Interface mutations in an antibody Fv against a fungal TUDOR domain protein

The starting design is an antibody Fv set against the loops, strands and a short helix of the hypervirulence associated protein TUDOR domain-containing protein from Agaricomycetes.

Target: MTHYKSGDKVEYRPIGGASDNVAHSTGEIVDVVEEENGEKKYAIKNDNTGKTANYMEMNIVKKI

Starting design: VH: EVQLVQSGAEVKKPGESLKISCKGSGYTFTSYFLGWVRQMPGKGLEWMGIINPKDSLTRYSPSFQGQVTISADKSISTAYLQWSSLKASDTAMYYCARMTSTSVAFAFWGQGTLVTVSS VL: DIVMTQSPDSLAVSLGERATINCKSSQSVLHEVDDKYLLAWYQQKPGQPPKLLIYWASTRESGVPDRFSGSGSGTDFTLTISSLQAEDVAVYYCQQGLDNRWTFGQGTKVEIK

Numbering is sequential along each chain. The heavy chain covers the target's I15–S19 loop and helical M58, while the light chain lies across the target's K51–Y55 strand. All structures and effects on binding are a prediction model's estimates, not measurements.

1. The variant combines heavy-chain S31W, I50W and R59L with light-chain L98Q. On the target, the serine bonds to the S19 backbone, the isoleucine meets M58 and the arginine forms salt bridges with E35 and E39; the leucine has no lasting partner. Engineered into the starting design, the mutations loosen predicted binding. No reliable pose emerges, but leucine cannot preserve the salt bridges, a plausible cost.

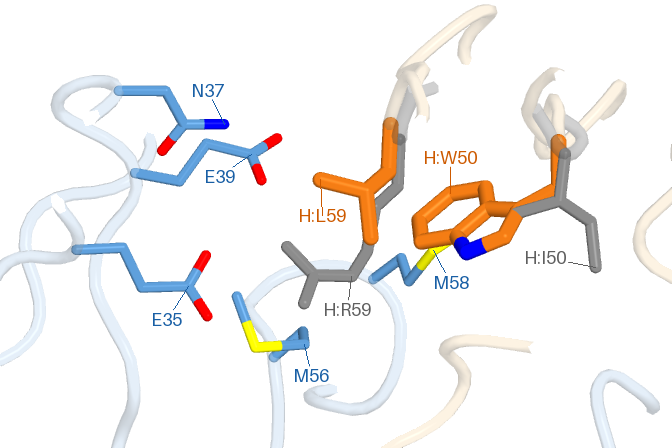
Heavy-chain R59L and I50W near target E35, E39 and M58, with old side chains gray, new ones orange and target residues blue. Each close-up shows one of several predicted models, with close polar atoms joined by dashes; only those that persist from model to model count as bonds in the text.

2. Heavy-chain L57F, T58L and R59T accompany light-chain N100S. The original heavy-chain residues span target E35, E39 and M56–M58, and the asparagine hydrogen-bonds to target N59. With these mutations, the binder is predicted to hold the target far less firmly. Its placement is uncertain; disturbing the acidic patch and helix contacts together may be responsible.

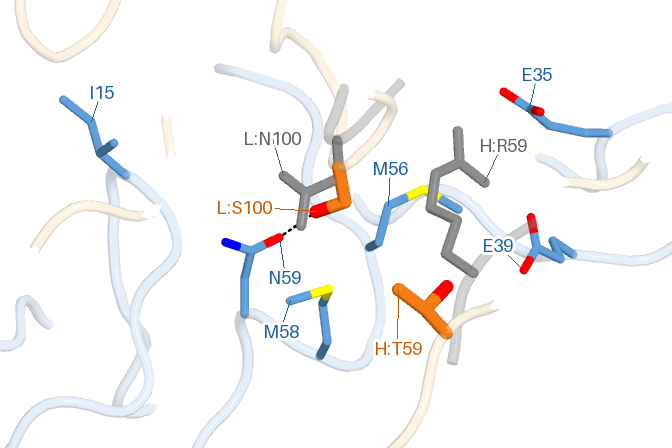
Light-chain N100S and heavy-chain R59T near target E35, E39 and N59.

3. Heavy-chain F33L, R59M and S101W alter contacts with target M58, the acidic patch and the loop edge, respectively. Light-chain V33D replaces a valine resting against target N46 and K51–A53. Following these mutations, the modelled complex is less stable. The geometry is unresolved, though the missing arginine charge is again a candidate cause.

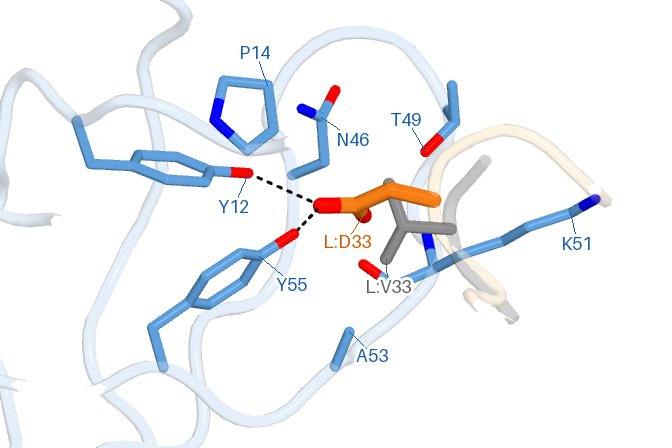
Light-chain V33D near target N46, K51 and A53.

4. Heavy-chain Y32R, N52H and R59L join light-chain H31F. Besides the arginine's salt bridges, the affected target contacts are the tyrosine's hydrogen bond to N21, the asparagine's glancing approach to R13 and the histidine's packing against I15, A53 and Y55. In predicted binding, the variant is far inferior to the starting design. Without a dependable pose, the loss cannot be apportioned.

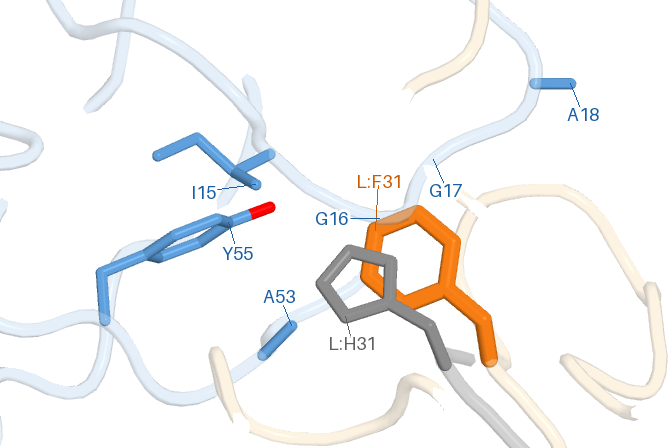
Light-chain H31F near target I15, A53 and Y55.

5. Heavy-chain F33M and L57G change residues lying against target M58, and light-chain L38W changes one grazing target I15. Computationally, this binder compares very unfavorably with the starting design. Its position is unclear, but glycine may leave the helix uncovered, and tryptophan may crowd the loop.

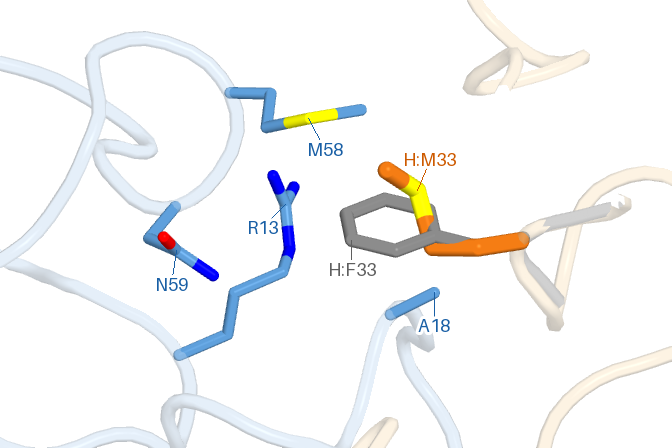
Heavy-chain F33M, overlaid on the starting pose, near target R13 and M58.

6. Heavy-chain S31A, F33R and S101R alter residues beside target S19 and M58, while light-chain V33A trims the valine on the target strand. If these mutations are made, the binder is expected to bind much worse. No clear pose results; one possibility is that the added arginines sit poorly near positively charged target R13.

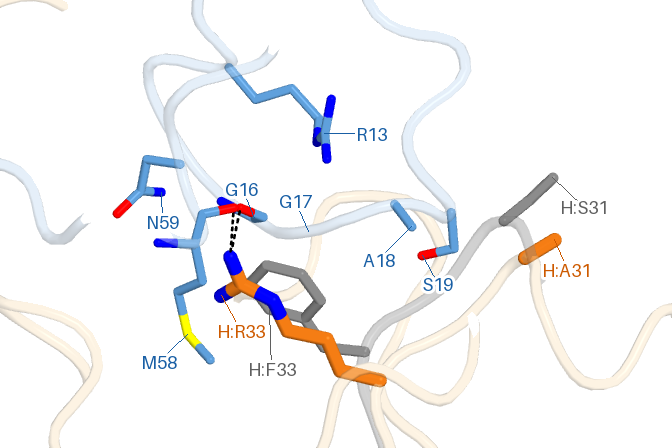
Heavy-chain F33R and S31A near target R13, S19 and M58.

7. Heavy-chain F33N comes with light-chain E32K, D99E and N100T. On the target, the phenylalanine meets M58, the glutamate skims K51, the aspartate pairs with K41 and the asparagine contacts M56, M58 and N59. Engineered into the starting design, the mutations tighten predicted binding, and all are carried forward. Light-chain E99 keeps the salt bridge and adds a hydrogen bond to target N54, suggesting that its extra reach helps. Light-chain T100 retains target M58 and N59, while heavy-chain N33 makes only faint contact.

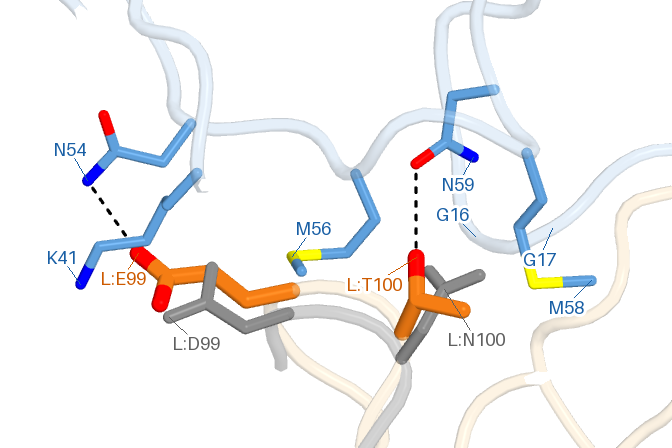
Light-chain N100T and D99E near target K41, N54 and N59.

8. Heavy-chain S31Y and T102L and light-chain L38F enlarge residues along the target loop. The serine makes backbone hydrogen bonds with target S19 and D20, the threonine brushes the loop, and the leucine meets target I15. With these mutations, the modelled binder holds less firmly than the best design so far. The new leucine and phenylalanine add packing, but the serine's bonds disappear, as does that between heavy-chain Y32 and target N21. Those losses probably outweigh the gain.

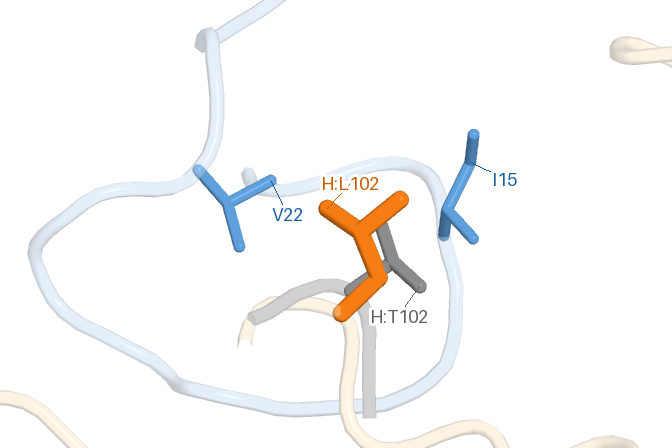
Heavy-chain T102L near target I15 and V22.

9. Heavy-chain T30S, N52I and S101E accompany light-chain L38I. The threonine and asparagine make marginal contacts, the serine's backbone bonds to target S19, and the leucine adjoins target I15. Following these mutations, the predicted complex is less stable. Heavy-chain I52 and E101 gain packing, but the serine's bond, the leucine's contact and the bond from light-chain T100 to target N59 vanish, suggesting a poorer overall fit.

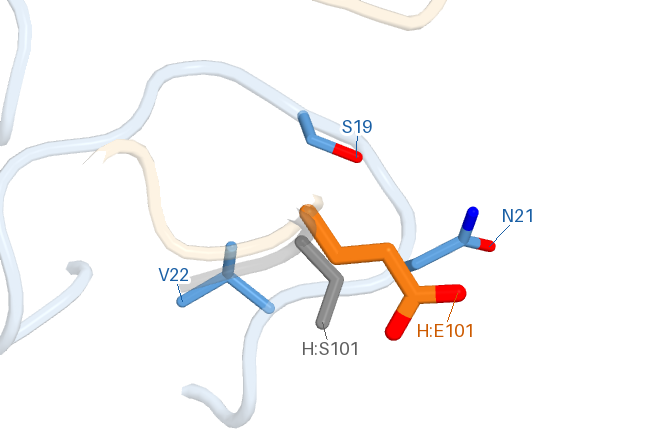
Heavy-chain S101E near target S19, N21 and V22.

10. Heavy-chain T28S and D55N change residues without steady partners. Light-chain V33E replaces the valine against target N46 and K51, and light-chain D34F the aspartate against target I15. In predicted binding, the variant is superior to the best design so far and replaces it. Light-chain E33 hydrogen-bonds to target Y12, N46 and Y55, light-chain F34 covers target P14 and I15, and light-chain W56 also reaches that isoleucine. The likely benefit is matched chemistry: a carboxylate among hydrogen-bond donors and a ring on a nonpolar patch.

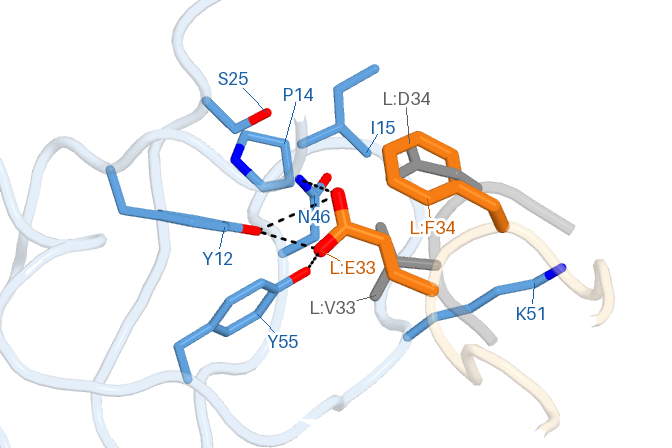
Light-chain V33E and D34F near target Y12, P14, I15, N46 and Y55.

11. Heavy-chain Y32P, at a position now lacking steady contact, joins light-chain H31Y, T100P and R101F, whose original residues engage target Y55, M58–N59 and E35, respectively. Computationally, this binder compares very unfavorably with the best design so far. It cannot be placed reliably; the prolines may distort their loops, and phenylalanine cannot replace a salt bridge.

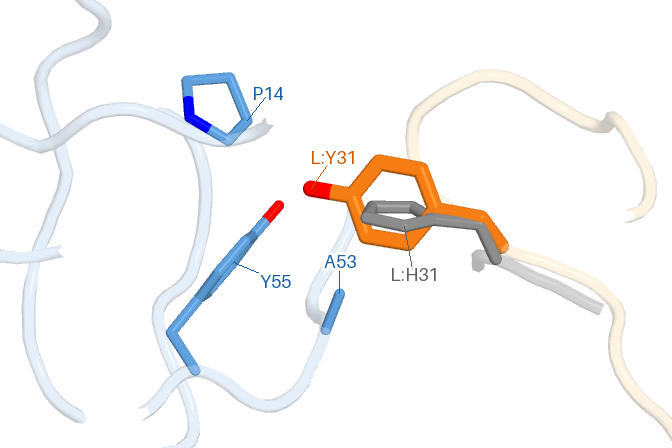
Light-chain H31Y, overlaid on the earlier pose, near target P14, A53 and Y55.

12. Light-chain E33V, E99D and T100N restore starting residues where hydrogen bonds now reach target Y12, N46, Y55, N54 and N59. Light-chain F34L replaces the ring over target P14 and I15. If these mutations are made, binding is expected to be much worse. The pose is uncertain, but valine cannot make the glutamate's side-chain hydrogen bonds, which probably contributes.

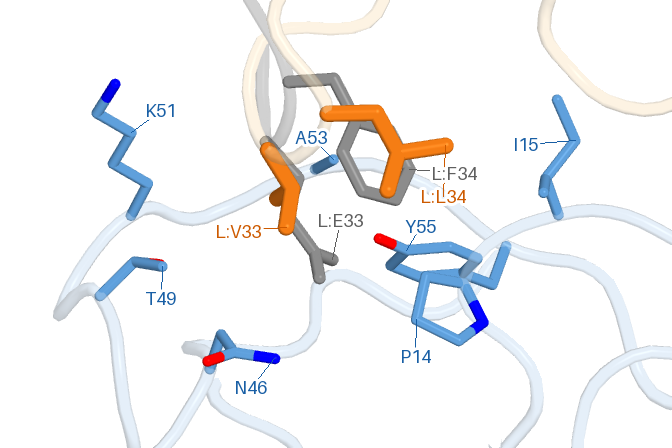
Light-chain E33V and F34L near target P14, I15, N46 and Y55.

13. Heavy-chain I51L and R59K come with light-chain F34L and R101K. On the target, both arginines pair with E35, the isoleucine grazes M58 and the phenylalanine covers P14 and I15. Engineered into the best design so far, the mutations loosen predicted binding. Light-chain L34 keeps the ring's partners and heavy-chain K59 still pairs with target E39, but neither lysine engages target E35. Arginine's longer, forked side chain seems to matter beyond its charge.

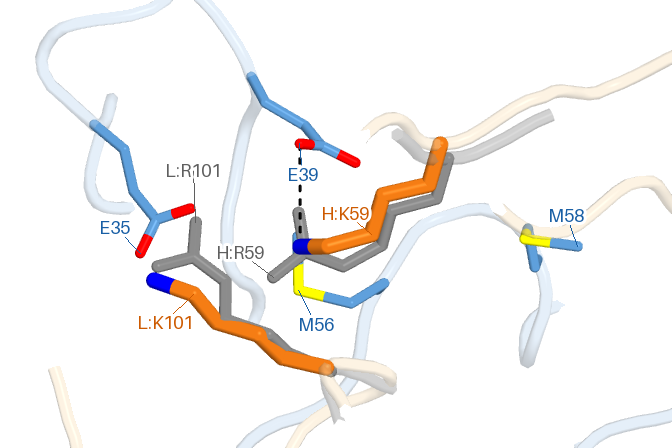
Heavy-chain R59K and light-chain R101K near target E35 and E39.

14. Heavy-chain M99Q and V104P alter residues against target G16 and I15, while light-chain L38V changes one now without steady contact. With these mutations, the binder is predicted to hold the target more firmly, and all are kept. Heavy-chain Q99 stays against target G16, and the proline only skims target I15. Light-chain E33 shifts its packing from target Y12 to K51, and light-chain E99 no longer sits close to target E35. Reduced repulsion may help, but the mutated residues' own contacts do not explain the gain.

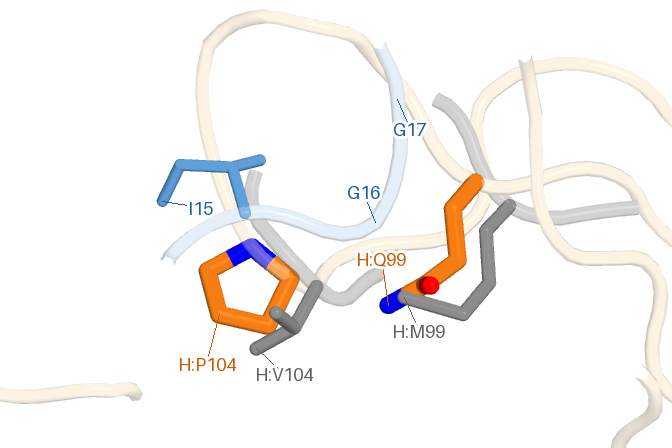
Heavy-chain M99Q and V104P near target I15, G16 and G17.

15. Light-chain E33A, W56M and T100Y replace the glutamate bonded to target Y12, N46 and Y55, the tryptophan on target I15 and the threonine at the helix. Following these mutations, the modelled complex is far less stable. Alanine loses the hydrogen bonds, methionine makes no lasting contact, and tyrosine trades the bond to target N59 for one to the target G16 backbone. The tyrosine's broader packing apparently cannot compensate.

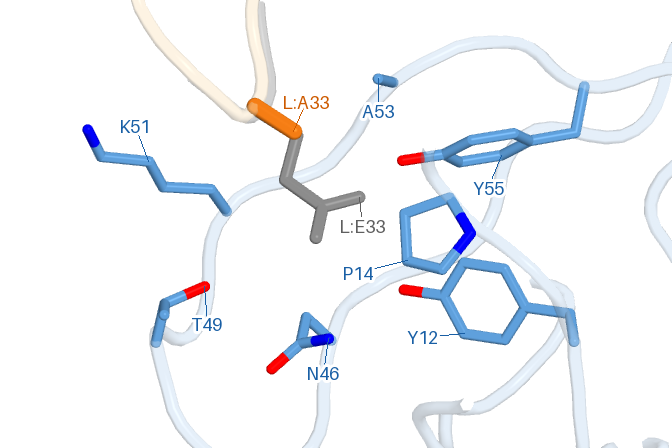
Light-chain E33A near target Y12, N46 and Y55.

The best design overall is variant 14, with a confidently modelled interface and far better predicted binding than the start. It carries heavy-chain T28S, F33N, D55N, M99Q and V104P, and light-chain E32K, V33E, D34F, L38V, D99E and N100T.

Final design: VH: EVQLVQSGAEVKKPGESLKISCKGSGYSFTSYNLGWVRQMPGKGLEWMGIINPKNSLTRYSPSFQGQVTISADKSISTAYLQWSSLKASDTAMYYCARQTSTSPAFAFWGQGTLVTVSS VL: DIVMTQSPDSLAVSLGERATINCKSSQSVLHKEFDKYVLAWYQQKPGQPPKLLIYWASTRESGVPDRFSGSGSGTDFTLTISSLQAEDVAVYYCQQGLETRWTFGQGTKVEIK

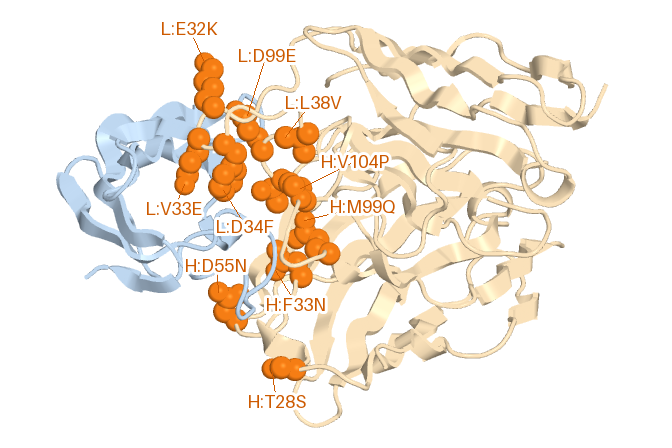
The final complex, with the target pale blue, the binder pale orange and side chains that differ from the start as orange spheres.

Because the mutations come in groups, preferences at single positions remain inferences. On the light chain, the predictions favor glutamate at 33 for target Y12, N46 and Y55, an aromatic ring at 34 over target P14 and I15, glutamate at 99 for target K41 and N54, and a small polar residue at 100 for target N59. Light-chain H31, D35 and W56 support these by engaging target Y55, K51 and I15, respectively.

On the heavy chain, they favor arginine at 59 for target E35 and E39, aliphatic residues at 50 and 57 around target M58, and compact polar residues at 31, 33 and 52, which hydrogen-bond to target R13 in the final model. They disfavor variants that replace heavy-chain R59 or light-chain R101, even with lysine, shorten light-chain E33, or add bulk along the target loop at the expense of hydrogen bonds.